# Fitting a helical minibinder to carbon monoxide dehydrogenase

How do you grip a surface made mostly of greasy side chains and aromatic rings? Such groups are easy to cover but hard to match closely, and any polar atom buried along with them needs a partner to replace the water it loses. That is the problem at this site on a bacterial carbon monoxide dehydrogenase.

The target sequence, which may be one domain of the protein: MVRHLGHRQQGRQRLTVTTLSLNAVTFVRRDPDRVFRDLHDPRTLLNCVPGATLMRLTGPGSFEARISFGLGPFRSEYKGKGRIVASDPLTRTASLDISGDPSVNLATVRVHMTMAIAERSGGSEIDMSFDIAMSERTWLLANGWLDPIACDLLDRTTRRLKQQLEEAPVMPLPPAA

The starting minibinder, 63 residues long: MPDVRVVFGKLVLYALNASEGMNKKEKDKLFKKLIKAFEKYVKKHGESEDLLEEFKKKLEKLR

Predicted structure:
């Protein structure tokens, strides 16, 4: 379930930043320690994000990715970087910073994501929070229409994440000996 | 099927990024393409023509 948590303006004059906050909660039928481990693998994360491709690993919990965003022939490619900036296996919480390297000033987006994995009957509950910072100019021009994009992307990512974490390869049974 | 608001937003964001540095003639050509694409979506999926007018207004702010 994806929820829009609102917008905030922060910063000084001339450096005002608008932050869009989203939350998603989903349940997966896997034990929480496995879920926590899998969510540290950039390949798992990027396979769930529509339009994203892993370019390279750049260190522990650190990666570069290419992201195709758009509709039909109206697509842009962005390069982005992701890095796990906090991880606590005892509480099963982690945080990830994601930033885009825009070709123009208007495309600068930064995302701070936090996740918490809780044991629940039959599996795990994944609670994800996203703080998406953008320039005020980008916000004013996209006013009211950026939120549906972010919510749709998060909803699609969450569904793919649940599917990927719950799918185990079905290994064929060996022939009887 | 994407929500019409998602399609609207994706095209506006494309316009914002792609129009940076364009002159008026280049923007007019780009915006005509985007309006035509959104109009096809609105008609194909039975969406309100009011939304098409909102889209045109949003692109005018990028001029």
């Amino acid at each position: 379930m994806v929820r829009h948590l609102g917008h905030r303006q922060q910063g000084r004059q001339r450096l005002t930043v608008t932050t869009l906050s989203l939350n998603a909660v989903t349940f997966v039928r896997r034990d929480p320690d496995r879920v926590f481990r899998d969510l540290h693998d950039p390949r798992t994360l990027l396979n769930c994000v529509p339009g994203a491709t892993l370019m390279r690993l750049t260190g522990p919990g650190s990666f570069e990715a290419r992201i195709s965003f758009g509709l039909g022939p109206f697509r842009s490619e962005y390069k982005g970087k992701g890095r796990i900036v906090a991880s606590d296996p005892l509480t099963r919480t982690a945080s990830l910073d994601i930033s885009g390297d825009p070709s123009v000033n208007l495309a600068t987006v930064r995302v701070h994501m936090t996740m918490a994995i809780a044991e629940r009957s039959g599996g795990s509950e994944i609670d994800m929070s996203f703080d998406i910072a953008m320039s005020e100019r980008t916000w004013l021009l996209a006013n009211g229409w950026l939120d549906p994009i972010a919510c749709d992307l998060l909803d699609r990512t969450t569904r793919r994440l649940k599917q990927q974490l719950e799918e185990a390869p079905v290994m064929p049974l060996p022939p009887a000996a | 099927m994407p929500d019409v608001r998602v399609v609207f937003g994706k095209l506006v964001l494309y316009a914002l990024n792609a129009s940076e540095g364009m002159n008026k003639k280049e923007k007019d050509k780009l915006f005509k393409k985007l309006i035509k694409a959104f109009e096809k979506y609105v008609k194909k999926h039975g969406e309100s023509e009011d939304l098409l007018e909102e889209f045109k207004k949003k692109l005018e702010k990028l001029r």

Nothing here has been assayed, so every structure and every effect on binding is a model's prediction.

On one side of the site, the target's strands present Phe69, Leu71, Phe74 and Tyr78. On the other, helices supply Leu141, Pro148, Ile149 and Asp152, while loops add Leu106 and Trp145. The binder lays its first helix across this surface, with its second helix beside target Phe74 and its third near target Leu141.

A script chooses the mutations, and each candidate is built on and compared with the incumbent, the best design so far. Mutations are always in the binder, and residues numbered above 63 always belong to the target.

## Helix 1 and the hydrophobic floor

The first candidate changes Phe8 to Thr in helix 1 and Leu51 to Ile in helix 3. It is predicted to bind about as well as the starting design, which stays the incumbent. Threonine still rests against target Trp145, as the phenylalanine did, while position 51 gives up what was only a glancing touch on that ring. A large aromatic at position 8 seems dispensable.

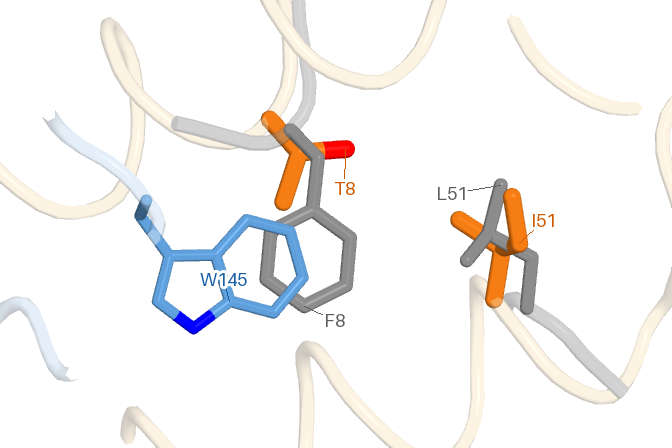
Phe8 to Thr and Leu51 to Ile beside target Trp145, with old side chains in gray, new ones in orange and target residues in blue. In every panel, a dashed line is a polar contact in that particular model; the description keeps to bonds found in a majority of the models.

Next comes Leu13 to Phe, in the middle of helix 1. This one is predicted to bind better and becomes the incumbent. Leucine reached target Phe69 and Ile149; phenylalanine keeps both and adds Tyr78, Leu106 and Leu146. The broad, flat ring probably fills this hydrophobic space more completely, enough to outweigh a lost hydrogen bond between binder Asn17 and target Tyr78.

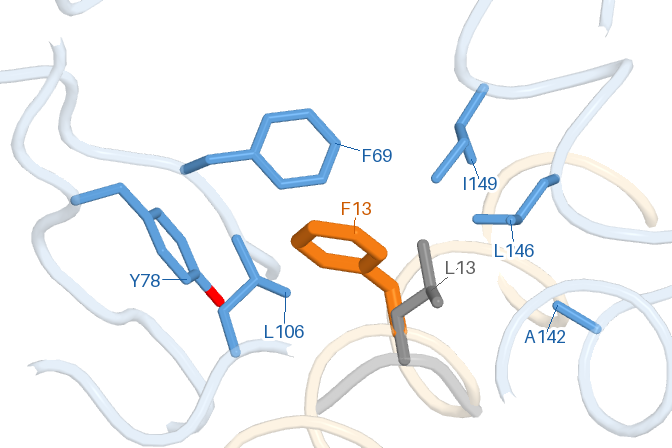
Leu13 to Phe among target Phe69, Tyr78, Leu106, Leu146 and Ile149.

Val6 to Glu arrives together with Leu34 to Phe, and the candidate is predicted to bind far worse. Val6 lay against target Pro148 and Asp152, and Leu34, in helix 2, against Phe74. The mutant cannot be placed on the target with confidence, so there are no new contacts to read. Glutamate may repel Asp152, or the larger ring may crowd helix 2; the pair is dropped without revealing which.

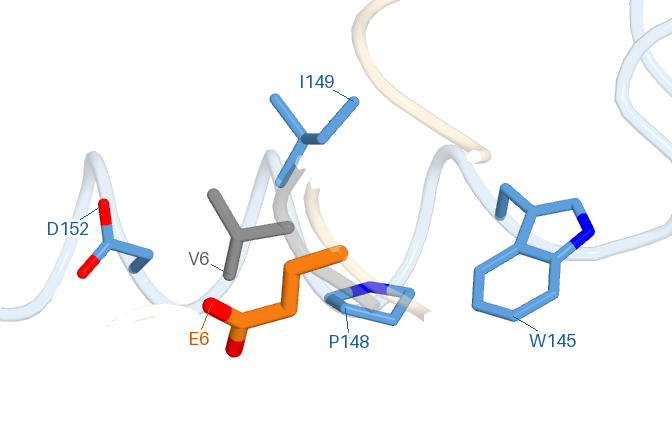
Val6 to Glu near target Trp145, Pro148, Ile149 and Asp152.

With Arg5 to Lys and Lys10 to Pro, both in helix 1, predicted binding is worse, and the incumbent stands. Position 5 keeps target Trp145 but loses Pro148. Lys10 had stretched along Phe69, Leu71 and Ile149, whereas proline touches only Phe69. Proline also lacks the backbone NH that a helix uses for hydrogen bonding, making it the likelier culprit, though it is not tested alone.

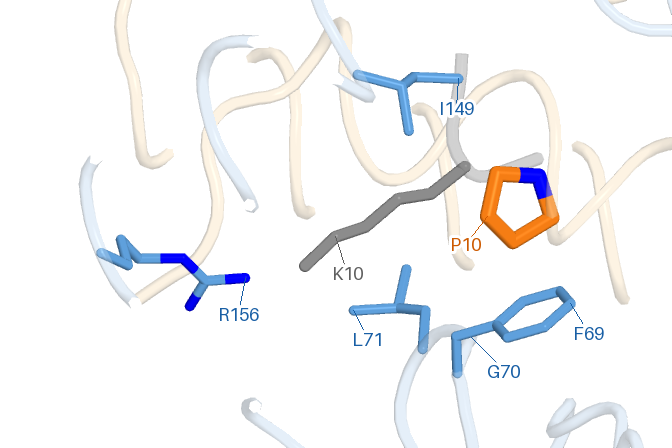
Lys10 to Pro with target Phe69, Gly70, Leu71, Ile149 and Arg156.

Changing Asn17 to Glu, farther along helix 1, gives a design predicted to bind worse, so it is set aside. Asparagine nestled against target Tyr78 and Leu106. Glutamate leaves Tyr78 and forms hydrogen bonds to the backbone of Leu106 and Ala107, while binder Val7 and Lys10 slip off Leu71. The new bonds may not repay that lost packing and the cost of partly burying a charge.

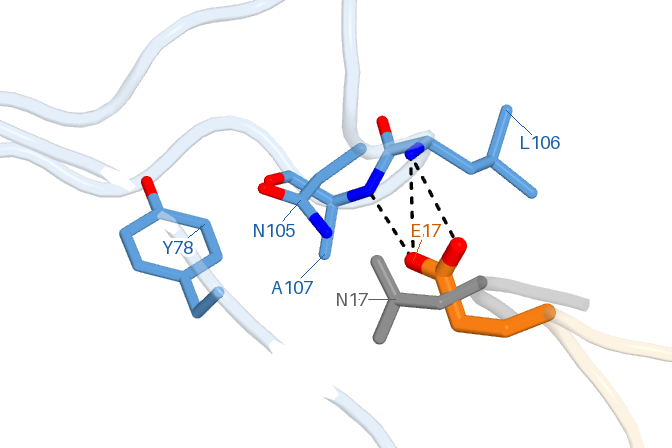
Asn17 to Glu beside target Tyr78, Asn105, Leu106 and Ala107.

A triple mutation in helix 1 follows: Leu11 to Ile, Phe13 to Trp and Leu16 to Ala. It is predicted to bind worse and is not kept. Isoleucine holds target Leu71 but loses Phe74, and alanine still meets Leu141. Tryptophan hydrogen-bonds to Tyr78, but trades Leu106, Leu146 and Ile149 for Ala107, Val109 and Thr138. The bigger ring may fit less well, although the other mutations could share the blame.

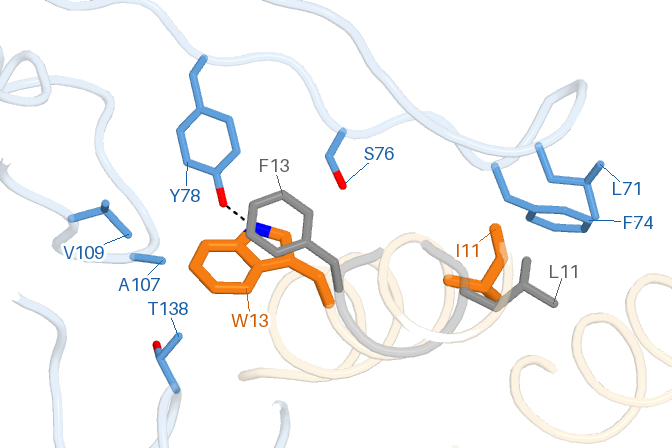
Phe13 to Trp and Leu11 to Ile, with target Leu71, Phe74, Tyr78, Ala107, Val109 and Thr138.

Lys10 to Phe, on its own, is predicted to bind far worse, and the lysine stays. On paper the swap is attractive, since it removes a positive charge near target Arg156 and lays a ring against Phe69, Gly70, Leu71 and Phe74. Yet positions 10 and 13 both lose Ile149. Perhaps lysine's long, flexible chain fits between the two sides of the site in a way that neither phenylalanine nor proline can.

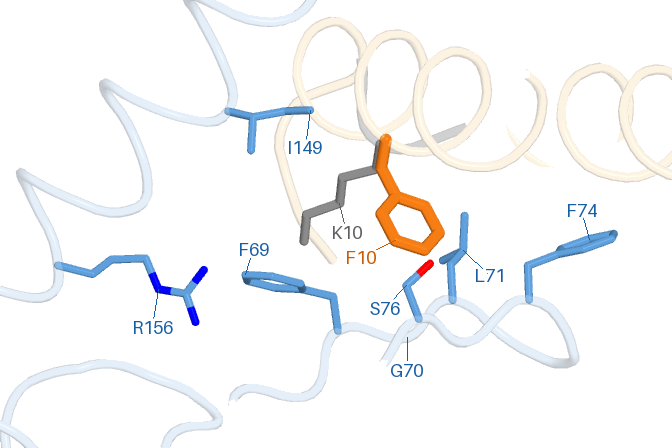
Lys10 to Phe amid target Phe69, Gly70, Leu71, Phe74, Ile149 and Arg156.

## The flanks at Trp145, Pro148 and Phe74

In helix 3, Leu51 to Phe is paired with Glu54 to Tyr. The model predicts worse binding, and neither is carried forward. Both positions already touched target Trp145, and the new rings find no other partner. Meanwhile binder Phe13 loses Leu146 and Ile149, which suggests that bulk on this flank disturbs the central packing.

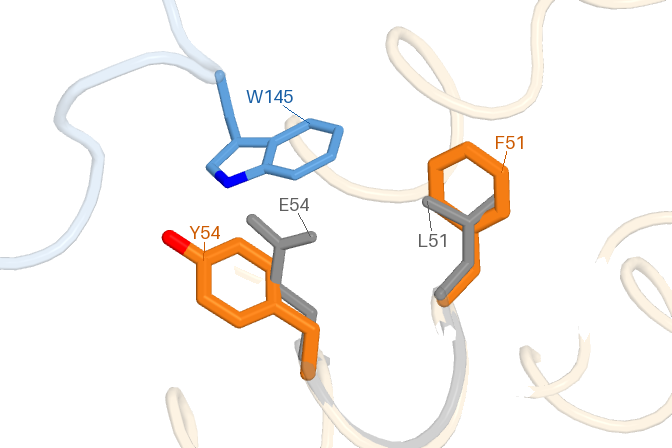
Glu54 to Tyr and Leu51 to Phe around target Trp145.

Val6 to Leu leaves predicted binding essentially unchanged, so the incumbent remains. The longer side chain keeps target Pro148 and Asp152 and extends to Ile149, just as binder Phe13 loses that same residue. One contact may simply be replacing another.

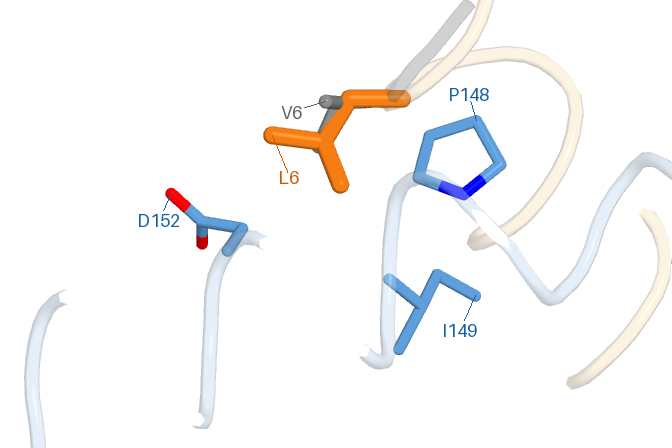
Val6 to Leu against target Pro148, Ile149 and Asp152.

Ala37 to Tyr in helix 2, combined with Lys58 to Asp in helix 3, is predicted to bind better, and both enter the incumbent. Alanine touched only target Phe74, while tyrosine covers Leu71, Pro73 and Phe74. Aspartate gives up lysine's hydrogen bonds to the backbone of Leu141 and Asn143 and scarcely meets Trp145, which binder Val12 and Phe13 now contact. Tyrosine's wider coverage is a plausible source of the gain, but neither mutation is isolated.

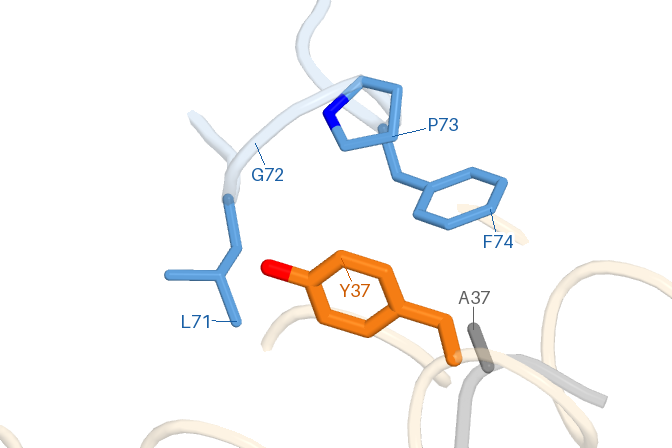
Ala37 to Tyr beside target Leu71, Gly72, Pro73 and Phe74.

## Helix 1 between the strands and Trp145

The next candidate carries Arg5 to Ile, Phe13 to Tyr and Tyr14 to Trp. It is predicted to bind far worse and is discarded. Isoleucine keeps target Pro148. Tryptophan keeps Phe74 and Arg75, adding hydrogen bonds to Ser76 and the Phe74 backbone. However, position 13 swaps Tyr78 for Leu146, and binder Tyr37 loses Leu71. An unpaired hydroxyl in the greasy center or extra bulk at position 14 could be responsible.

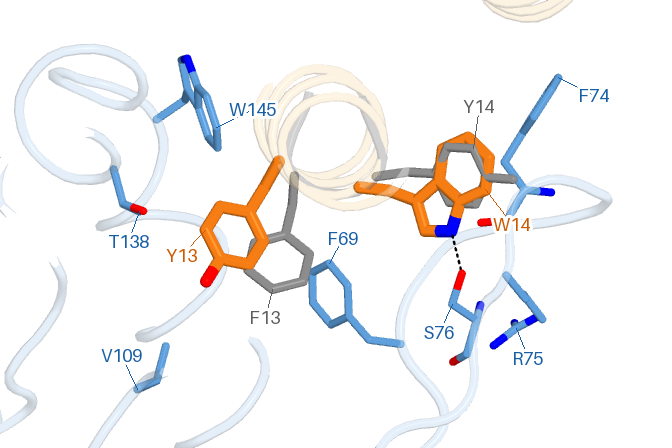
Phe13 to Tyr and Tyr14 to Trp, with target Phe69, Phe74, Arg75, Ser76 and Trp145.

Val7 to Ala and Val12 to Ala in helix 1 come with Lys33 to Glu in helix 2. Together they are predicted to bind better, giving a new incumbent. Ala7 largely withdraws from target Leu71, while Ala12 still meets Trp145 and Glu33 still meets Phe74. Binder Tyr41 now reaches Leu71, and Lys10 adds Gly70. Alanine suits a helix better than valine and may let neighbors settle closer, though the credit belongs to the set.

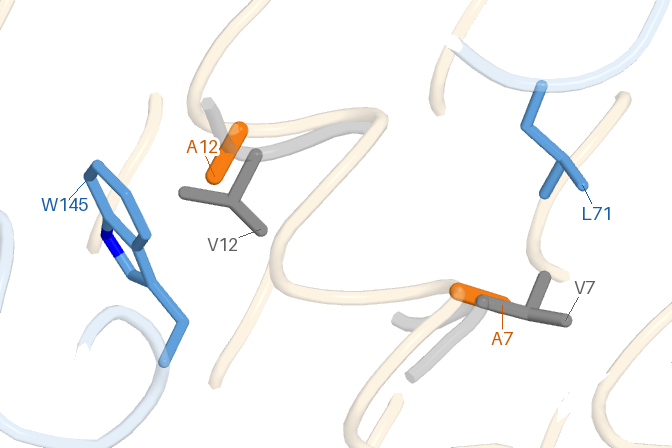
Val12 to Ala and Val7 to Ala, with target Leu71 and Trp145.

For Gly9 to Ala, the prediction is about level with the incumbent, and glycine is retained. Glycine only grazed target Trp145 and Ile149; the added methyl rests on both and on Pro148. Binder Phe13 shifts from Trp145 to Ile149, and Asp58 gains a hydrogen bond to Trp145. The contacts rearrange with no evident net benefit.

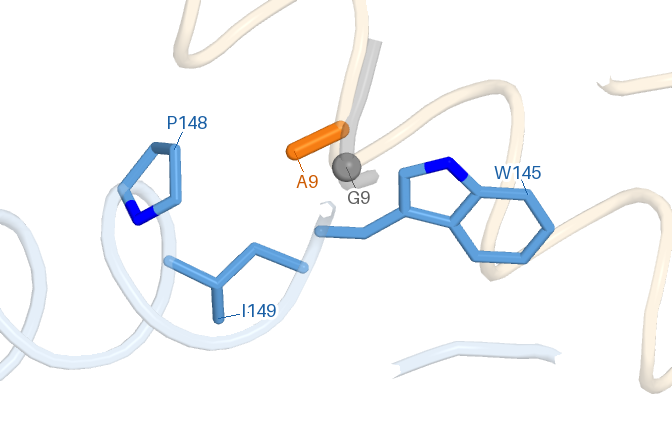
Gly9 to Ala next to target Trp145, Pro148 and Ile149.

Arg5 to Gln is predicted to bind much the same, so it is not adopted. Either side chain lies against target Pro148 near the start of helix 1. The arginine's positive charge appears to contribute little here.

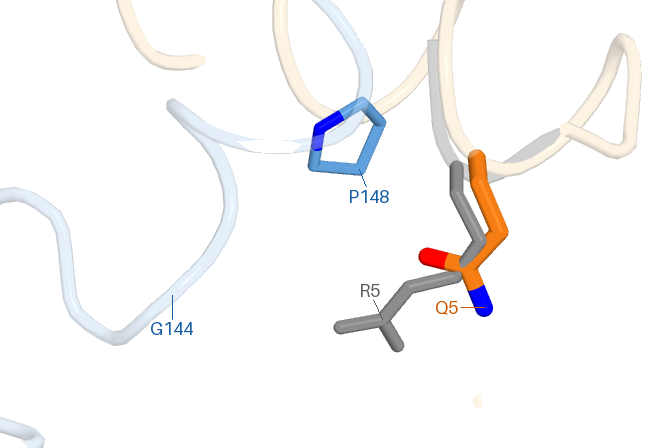
Arg5 to Gln near target Gly144 and Pro148.

## The loop after helix 1

Glu20 to Ile is predicted to bind better and joins the incumbent. Glutamate leaned on target Asn105, which isoleucine hardly touches, so direct contact does not explain the gain. The additions are along helix 1, where Phe13 picks up target Ile149, Leu16 picks up Trp145 and Asn17 picks up Leu106. Changing the loop may help the helix seat itself.

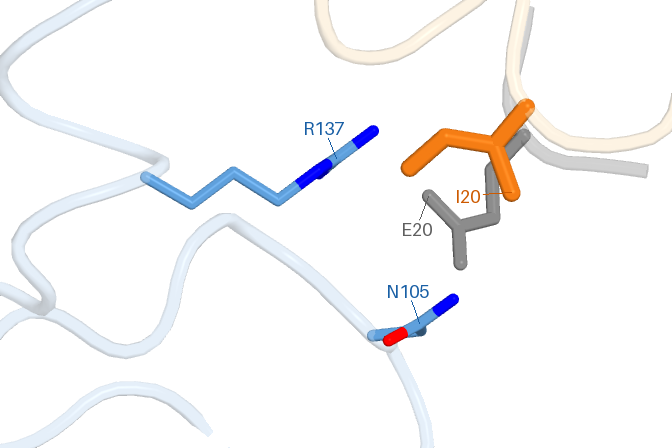
Glu20 to Ile near target Asn105 and Arg137.

## The aromatic contacts along helix 1

Leu11 to Asp, Phe13 to Leu and Tyr37 to Lys together are predicted to bind far worse, and the incumbent holds. No reliable bound arrangement emerges. Leu11 and Tyr37 both covered target Leu71 and Phe74, so the candidate puts charges where that hydrophobic patch was covered, while also undoing the earlier gain at position 13. Any of these could contribute.

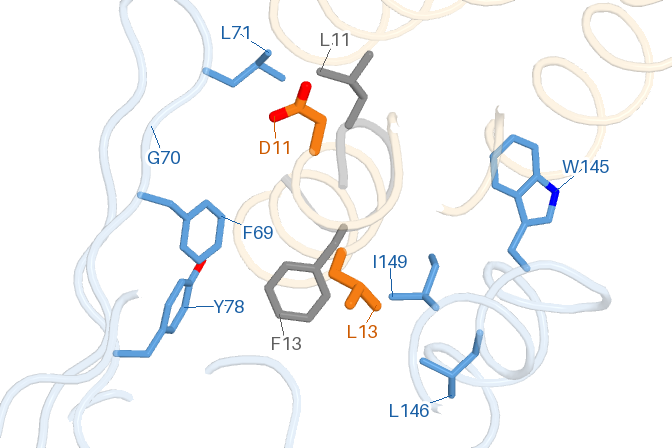
Phe13 to Leu and Leu11 to Asp, with target Phe69, Leu71, Tyr78, Trp145 and Ile149.

Phe8 to Leu makes no clear difference to predicted binding, and Phe8 stays. Leucine meets target Trp145 just as the ring did. This agrees with the earlier threonine candidate, suggesting that the contact tolerates quite different shapes.

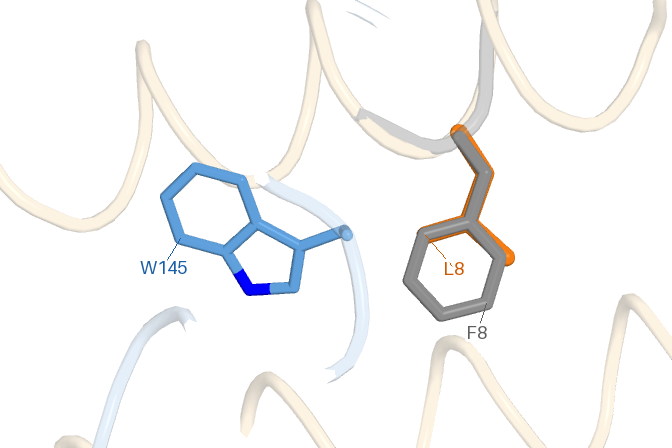
Phe8 to Leu against target Trp145.

The candidate with Tyr14 to Met is predicted to bind far worse and is rejected. Methionine keeps tyrosine's partners, target Phe74 and Arg75, and adds Phe69, Gly70 and Ser76. But binder Lys10 loses Gly70 and Leu71, and Phe13 loses Trp145. Tyrosine's particular shape may complement the strand without displacing its neighbors, and touching more residues is evidently no guarantee of a better fit.

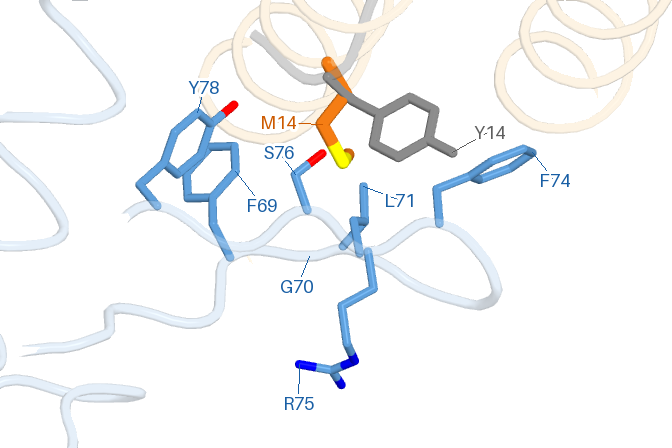
Tyr14 to Met along target Phe69, Gly70, Phe74, Arg75 and Ser76.

Gly9 to Ala returns, now on the incumbent containing Ile20. This time it is predicted to bind worse, so glycine stays. The methyl again meets target Trp145, Pro148 and Ile149, and Phe13 again loses Trp145. In addition, binder Arg5 loses Pro148 and Glu33 loses Phe74. The reseated helix may have less room here, a reminder that a mutation's effect can depend on its background.

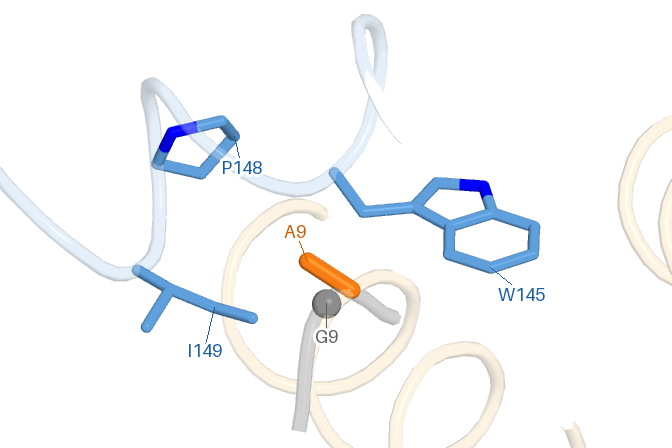
Gly9 to Ala with target Trp145, Pro148 and Ile149.

## What this surface wants

The best design overall carries Val7 to Ala, Val12 to Ala, Leu13 to Phe, Glu20 to Ile, Lys33 to Glu, Ala37 to Tyr and Lys58 to Asp. It is predicted to bind far better than the starting design, with a confidently modelled interface.

Its sequence: MPDVRVAFGKLAFYALNASIGMNKKEKDKLFKELIKYFEKYVKKHGESEDLLEEFKKDLEKLR

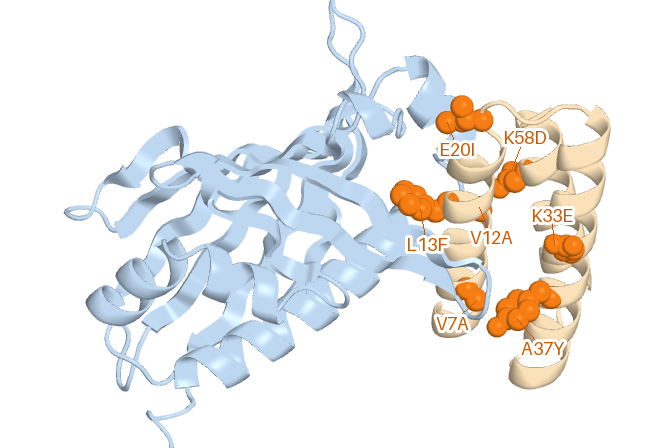
The whole final complex, with the target in pale blue, the binder in pale orange and side chains that differ from the start as orange spheres.

The predictions favor a helix anchored by phenylalanine at position 13, among target Phe69, Tyr78, Leu106, Trp145 and Ile149. Around it they favor a flexible lysine at 10, tyrosine at 14 and a neutral asparagine at 17. Hydrophobic cover for target Leu71 and Phe74 comes from Leu11, helped by Leu34, Tyr37 and Tyr41 in helix 2, although these positions are never tested singly.

Small residues seem to suit positions 7, 9 and 12, and isoleucine is preferred to glutamate at 20. Positions 5, 6 and 8 are more forgiving, accepting glutamine, leucine and leucine respectively.

The predictions argue against phenylalanine at 10, methionine at 14 and glutamate at 17. With less certainty, because the mutations come in groups, they also discourage proline in helix 1, charges facing the hydrophobic patch, an acid beside target Asp152 and extra rings on helix 3 near Trp145. Above all, they favor additions that preserve the packing already made by the binder's central helix.